# Side-chain swaps in a minibinder against a Jannaschia DUF1127 protein

The target was a DUF1127 domain-containing protein from Jannaschia, or possibly one domain of it. Its site consisted of helical segments and a short loop, with a mixture of charged and hydrophobic side chains.

Target sequence: MAYTTYGNSAAGTNTLRDRITTRIQTARADYAKWRVYRRTVNELEALSNRDLADLGLARGMIRSVAIEAAYGN

Starting minibinder, 79 residues: SLAALREAAARAAGRRLRTTLRKAIRMVATNPTVQGVRDTLAALDRFEQDPALSETLKDVVRVNRRMFRRILPEVKRNN

In silico complex, binder last:
């Protein structure tokens, strides 16, 4: 009904534009985090078991290290 | 080339990190000391600031720093 159009004043229009902008920035941030995760996994999995052990890691730790690198503190 | 020099510097930084962590892990496993853990933490802080070290290895530095920070109070209690 017209209430949405009428109530769709500058505030409503700004809210929609802000929501679209937020979705784009969220997608960019998510992609950047995923790239860190992928890069970390790829680089650590390329190391020998000896090289991982020298770094204080077991091969089974690679995914948890990559999650921390991408999403942790 | 400049790219080749950067790759060599990155490999050298990675080797220094691995050597440092190997020695630190051995120290904790055999005869842990408060000073040994503190020296390890200082070295890890220097590695995190090293522009030659890859971002992935800086993430490994951060994981190890958290581990050694947790170990420090355990070592203090045993001394």
């Amino acid at each position: 009904m017209a209430y949405t159009t009428y109530g769709n004043s500058a505030a409503g229009t700004n809210t929609l534009r802000d929501r679209i902008t937020t979705r784009i920035q969220t997608a960019r941030a998510d992609y950047a985090k995923w790239r860190v995760y992928r890069r970390t996994v790829n680089e650590l999995e390329a190391l020998s078991n000896r090289d991982l052990a020298d770094l204080g890691l077991a091969r089974g730790m690679i995914r948890s290290v990559a999650i921390e690198a991408a999403y942790g503190n | 080339s400049l790219a080749a020099l950067r790759e060599a510097a990155a490999r050298a930084a990675g080797r220094r990190l691995r050597t440092t962590l190997r020695k630190a892990i051995r120290m904790v496993a055999t005869n842990p000391t408060v000073q040994g853990v503190r020296d390890t933490l200082a070295a890890l802080d220097r590695f995190e600031q090293d522009p030659a070290l890859s971002e992935t290895l800086k993430d490994v530095v951060r994981v190890n720093r958290r581990m050694f920070r947790r170990i420090l109070p355990e070592v203090k209690r045993n001394n």

All structures and effects on binding described here came from computation, and none was measured in an experiment.

## 1. Lysine in place of Arg18, aspartate in place of Arg22, glutamate in place of Asn64

With these three swaps, the binder ranked lower than the starting design, which remained the running best. Neither sequence could be placed reliably on the target, so contacts could not explain the drop, and no single swap could be blamed.

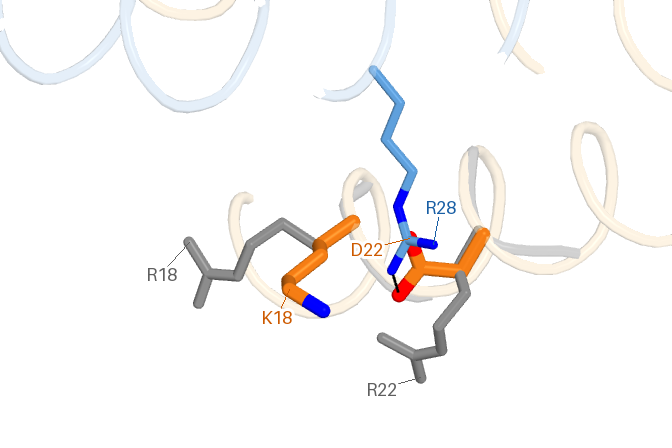
Lys18 and Asp22 near target Arg28, with the old binder laid onto the new pose, old side chains in gray, new ones in orange and the target residue in blue. In every panel, a dashed line is a polar contact in that particular model; some don't hold up in repeat predictions, and the text doesn't count them.

## 2. Phenylalanine in place of Asp59

This swap in the binder's third helix was predicted to boost binding greatly. The binder now had a well-defined pose, with Phe59 resting against target Val65, Glu68 and Ala69. An aromatic ring can cover such a partly nonpolar patch, whereas aspartate would probably be costly to bury and repelled by Glu68. The mutant became the running best.

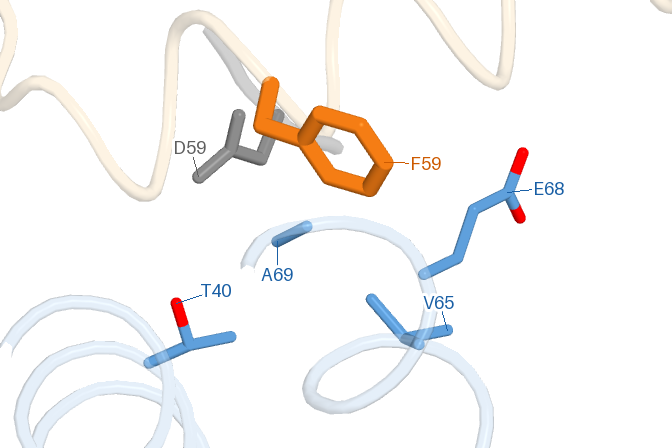
Phenylalanine in place of Asp59, with target Thr40, Val65, Glu68 and Ala69.

## 3. Histidine in place of Arg22

Predicted affinity was far lower with histidine at this first-helix position. Arg22 had lain against target Asp54, forming a salt bridge and a backbone-to-backbone hydrogen bond. Histidine preserved the packing and the backbone bond but replaced the salt bridge with a hydrogen bond. Since histidine is shorter and mostly neutral, the loss of charge pairing was the likely cause. Arg22 stayed.

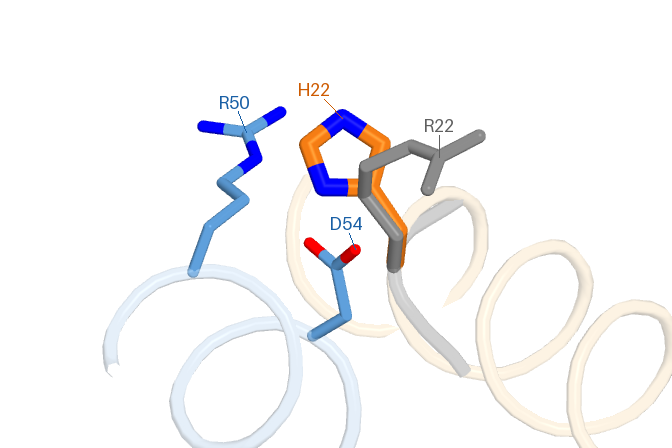
Histidine in place of Arg22, beside target Arg50 and Asp54.

## 4. Glutamine in place of Ile25

Glutamine here, further along the first helix, was computed to be favorable. Ile25 had only grazed target Ala53, Asp54, Leu55 and Gly56, while Gln25 hydrogen-bonded to the backbone of Ala53 and Asp54. Backbone carbonyls near the end of a helix often lack partners, which may be why an amide suited this spot better than a hydrocarbon. Gln25 joined Phe59 in the running best.

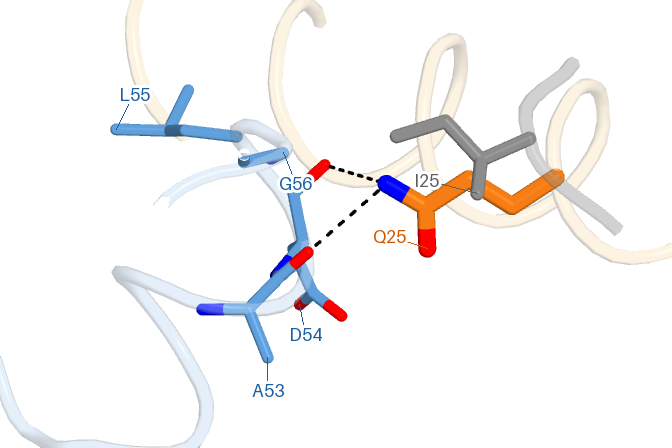
Glutamine in place of Ile25, with target Ala53, Asp54, Leu55 and Gly56.

## 5. Tyrosine in place of Phe68

The mutant ranked about level with the running best and was not kept. Neither ring at this third-helix position made lasting contact with the target, so the added hydroxyl apparently had little to act on.

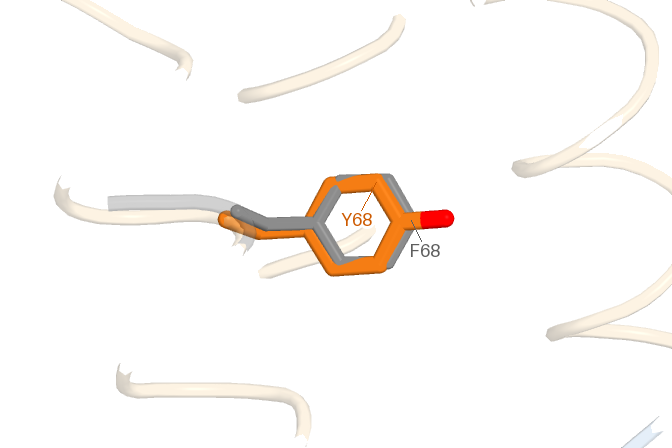
Tyrosine in place of Phe68, with no target residue close enough to be drawn.

## 6. Isoleucine in place of Phe59

Isoleucine was predicted to weaken binding. It retained the contact with target Ala69 and reached Thr40, but gave up Val65 and Glu68. Elsewhere, binder Leu57 settled against target Leu55 and binder Val63 against target Val65, while binder Ser54 lost its hydrogen bond to target Glu43. The new packing seemingly could not make up for the broad ring and that bond, and Phe59 was retained.

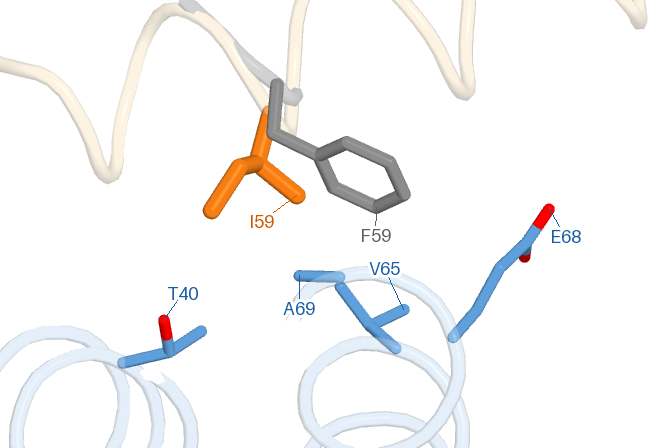
Isoleucine in place of Phe59, among target Thr40, Val65, Glu68 and Ala69.

## 7. Tryptophan in place of Arg18

This mutant ranked far lower than the running best and was dropped. From the first helix, Arg18 had stretched across target Asp51, Asp54 and Leu55 and formed a salt bridge with Asp51. With tryptophan, the binder's placement became uncertain. A bulky, uncharged ring was probably a poor match for this acidic surface.

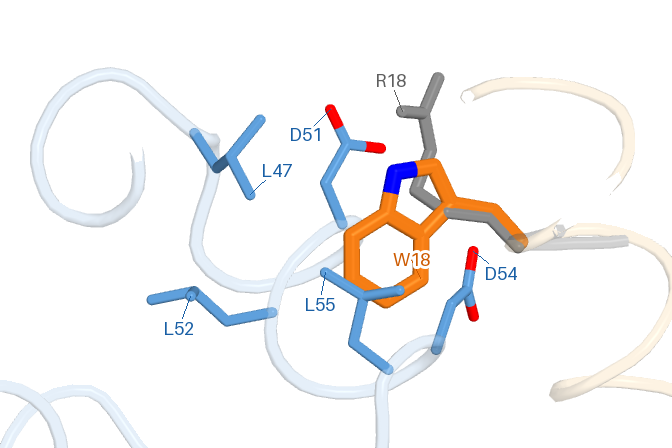
Tryptophan in place of Arg18, laid onto the earlier design's pose, near target Asp51, Asp54 and Leu55.

## 8. Valine in place of Leu17

Predicted affinity was essentially unchanged. Leu17, in the first helix, had sat against target Leu55, which the shorter valine only brushed. Binder Leu57 gained contact with that same target residue, perhaps compensating. The running best kept Leu17.

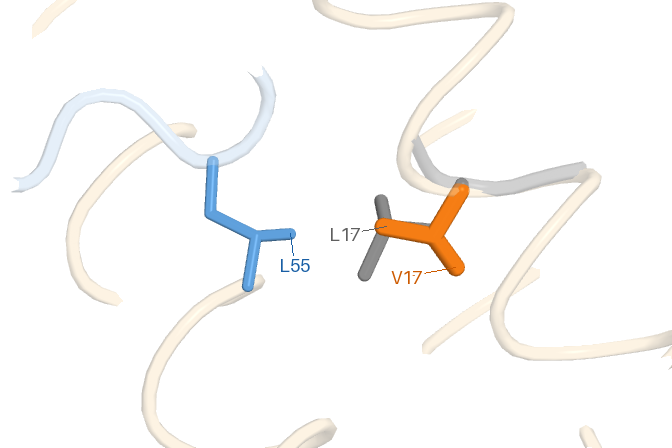
Valine in place of Leu17, next to target Leu55.

## 9. Histidine in place of binder Leu57

This third-helix swap was computed to be unfavorable and was set aside. Both leucine and histidine made only glancing contact with target Glu43 and Leu55, so the contacts did not explain the result.

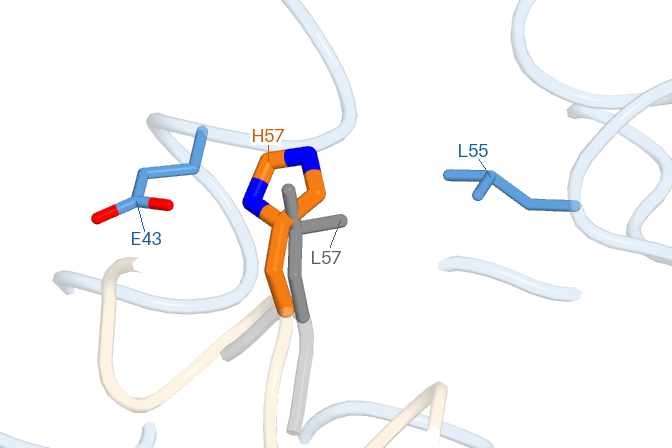
Histidine in place of binder Leu57, with target Glu43 and Leu55.

## 10. Lysine in place of binder Leu57

Lysine at the same position was predicted to diminish binding. It formed a salt bridge with target Glu43, where leucine had merely skimmed Glu43 and Leu55, so a new charge pair did not guarantee a gain. Taken with the histidine result, this suggested that the position preferred a hydrophobic side chain, possibly to support the binder's own fold. Leucine stayed.

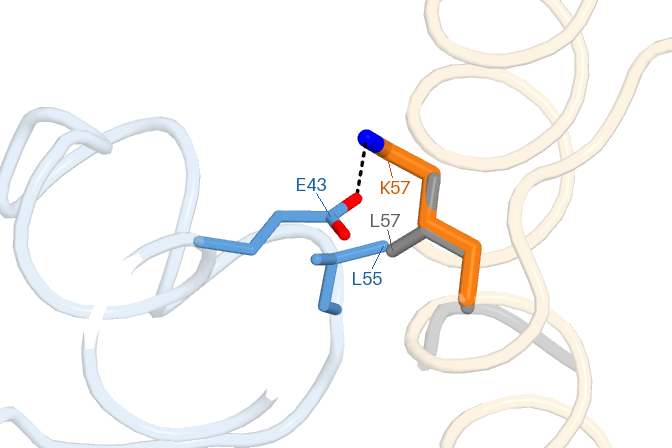
Lysine in place of binder Leu57, with target Glu43 and Leu55.

## 11. Alanine in place of Val60

Predicted affinity was much lower after this swap in the third helix. Val60 had nestled against target Leu55 and Leu57, whereas alanine made no consistent contact with the target. Binder Leu57 picked up contact with target Leu55, but trimming the valine probably left a hydrophobic gap that this could not fill. Val60 was retained.

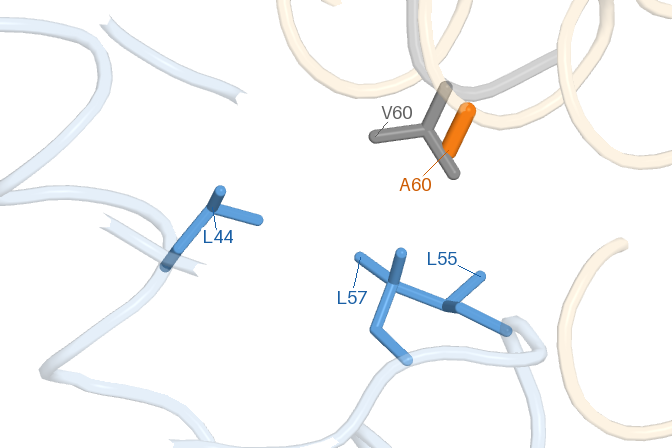
Alanine in place of Val60, with target Leu44, Leu55 and Leu57.

## 12. Glycine in place of Leu21

The glycine mutant ranked lower and was not carried forward. Leu21 had covered target Leu55 from the first helix, while glycine made only faint contact with target Asp54. Binder Val60 also lost its hold on Leu55. Poorer burial of that target leucine was a plausible cause, and glycine may also have loosened the helix.

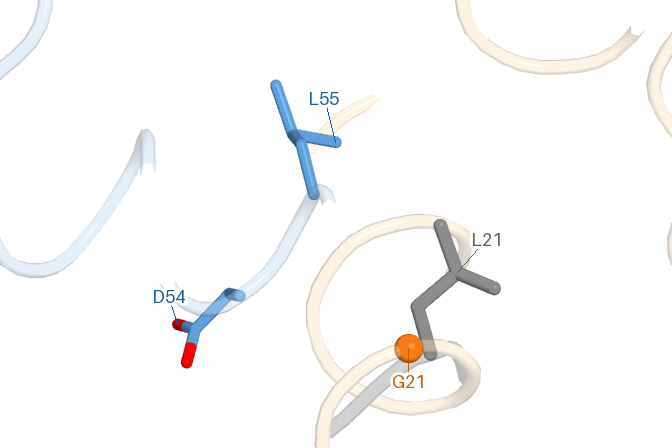
Glycine in place of Leu21, beside target Asp54 and Leu55.

## 13. Methionine in place of Phe59

Methionine was computed to be unfavorable. It still met target Glu68 and Ala69 but missed Val65. Binder Arg18 lost its salt bridge to target Asp51, and binder Ser54 its hydrogen bond to target Glu43. Binder Leu57 gained contact with target Leu55, and binder Arg22 was no longer near the like-charged target Arg50, but these changes evidently did not compensate. As with isoleucine, hydrophobic character alone seemed unable to replace the ring, and Phe59 stayed.

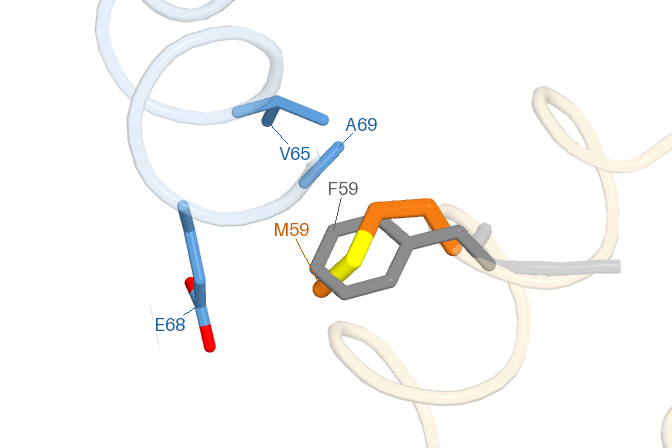
Methionine in place of Phe59, with target Val65, Glu68 and Ala69.

## 14. Valine in place of Arg22, glutamate in place of Thr56, isoleucine in place of Phe59

Together these swaps were predicted to weaken binding severely, and none was kept. Beforehand, Arg22 had paired with target Asp54 despite the nearby Arg50, and Phe59 had covered target Val65, Glu68 and Ala69. Thr56, in the third helix, had fitted against target Thr40, Glu43 and Leu44, hydrogen-bonding to Glu43. The mutant had no dependable pose. Glutamate may have been repelled by target Glu43, and isoleucine had already ranked lower alone, but the loss could not be divided among the swaps.

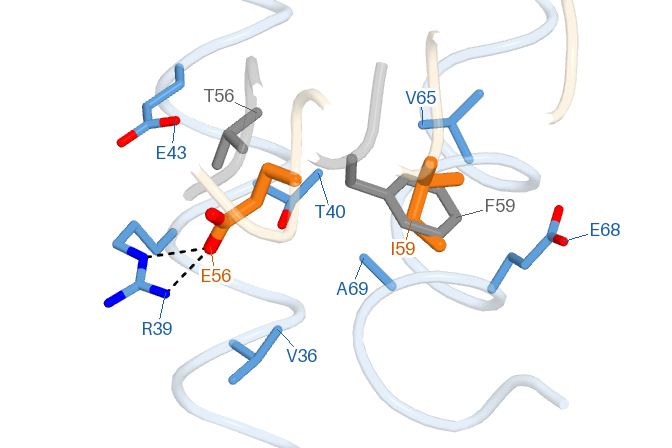
Glutamate in place of Thr56 and isoleucine in place of Phe59, with target residues including Thr40, Glu43, Val65, Glu68 and Ala69.

## 15. Glutamate in place of Arg26, lysine in place of Met67, glutamine in place of Asn79

Together these swaps were predicted to strengthen binding. Binder positions 26, in the first helix, and 79, at the chain's end, had no persistent target contact before or after. In the third helix, Lys67 just reached target Gly56, whereas methionine had made no lasting contact. Such a small difference did not explain the gain, and no swap could be credited individually. All three entered the running best.

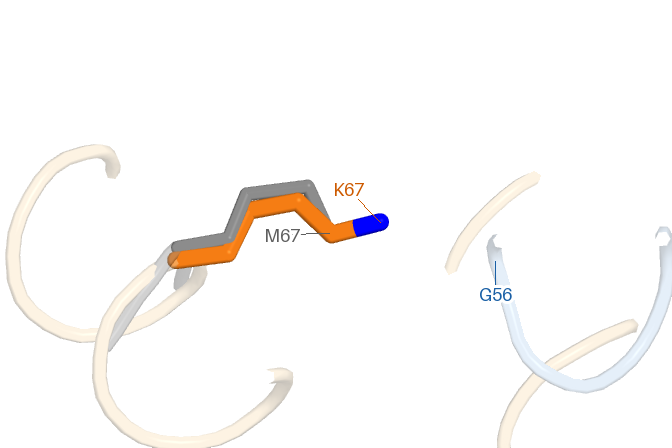
Lysine in place of Met67, near target Gly56.

## 16. Glutamine in place of Thr56

This mutant ranked far lower than the new running best. Glutamine still lay against target Thr40 and Glu43 and added Arg39, but it lost threonine's contact with Leu44 and its hydrogen bond to Glu43. Threonine holds a hydroxyl and a methyl close to the backbone, an arrangement that the longer amide probably could not mimic. Thr56 stayed.

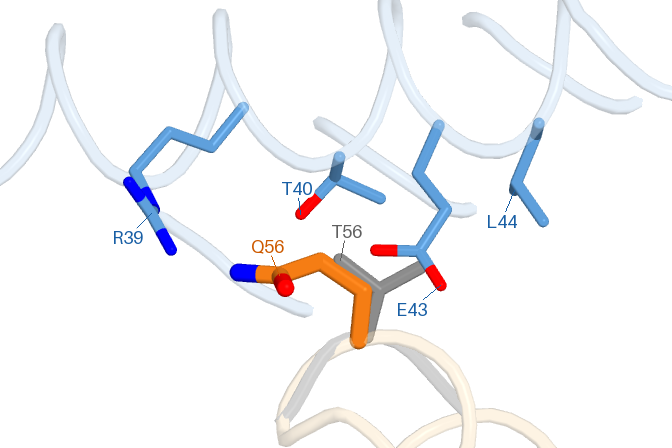
Glutamine in place of Thr56, with target Arg39, Thr40, Glu43 and Leu44.

## 17. Tyrosine in place of Arg18, tyrosine in place of binder Leu57, leucine in place of Lys67

The combination was computed to be strongly unfavorable and was discarded. The binder could no longer be positioned with confidence. Previously, Arg18 had made the salt bridge to target Asp51, while binder Leu57 and Lys67 had touched the target only lightly. The result resembled that of tryptophan at position 18, although the other swaps may have contributed.

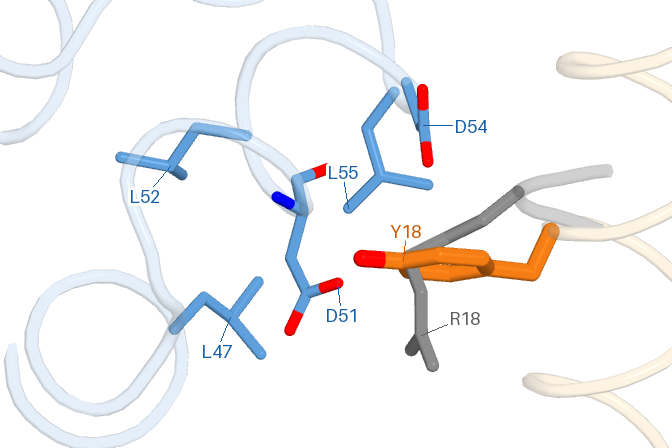
Tyrosine in place of Arg18, with target Leu47, Asp51, Leu52, Asp54 and Leu55.

## 18. Proline in place of Ser54

Proline in this binder loop was predicted to diminish binding sharply. Ser54 had hydrogen-bonded to target Glu43, while proline, which has no hydroxyl, made no stable target contact. Binder Phe59 also lost contact with target Val65 and Glu68, and binder Arg22 no longer sat near target Arg50. These distant changes suggested that the stiffer loop had shifted how the binder sat. Ser54 was retained.

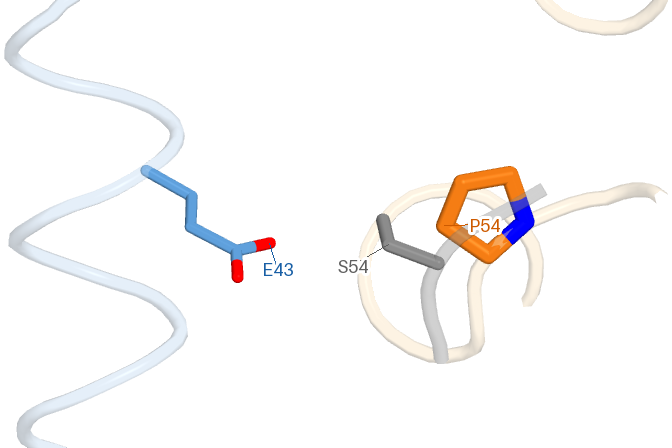
Proline in place of Ser54, beside target Glu43.

## The best design and what the predictions favored

The best design overall was mutant 15, which ranked far higher than the start and had a confidently predicted interface. It carried Gln25, Glu26, Phe59, Lys67 and Gln79.

Final sequence: SLAALREAAARAAGRRLRTTLRKAQEMVATNPTVQGVRDTLAALDRFEQDPALSETLKFVVRVNRRKFRRILPEVKRNQ

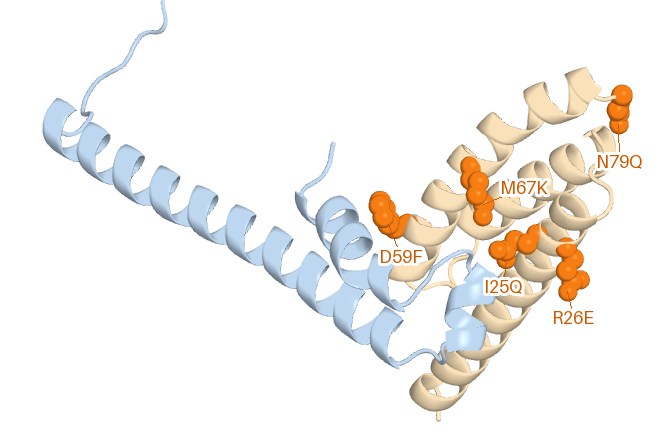
The whole final complex, with the target in pale blue, the binder in pale orange and side chains that differ from the start as orange spheres.

The predictions favored hydrophobic cover in two areas of the target. Over target Val65, Glu68 and Ala69, phenylalanine at binder position 59 outranked aspartate, isoleucine and methionine. Around target Leu55, they favored the nonpolar bulk of binder Leu21 and Val60, with Val60 also reaching target Leu57. Binder position 17 tolerated valine, and binder position 57 did better with leucine than with histidine or lysine.

Around these patches, the favored side chains complemented the target's acidic groups and backbone. Binder Arg18 and Arg22 paired with target Asp51 and Asp54, the small hydroxyl-bearing Ser54 and Thr56 bonded to target Glu43, and Gln25 reached the backbone of target Ala53 and Asp54. Binder Asn64 also bonded to the backbone of target Leu55, and binder Arg66 formed a salt bridge with target Glu68, although neither was tested alone.

The changes to avoid, according to the predictions, were replacing Arg18 or Arg22 with a ring, shrinking Leu21 or Val60, giving up the ring at position 59, lengthening Thr56 and putting proline in the loop at position 54.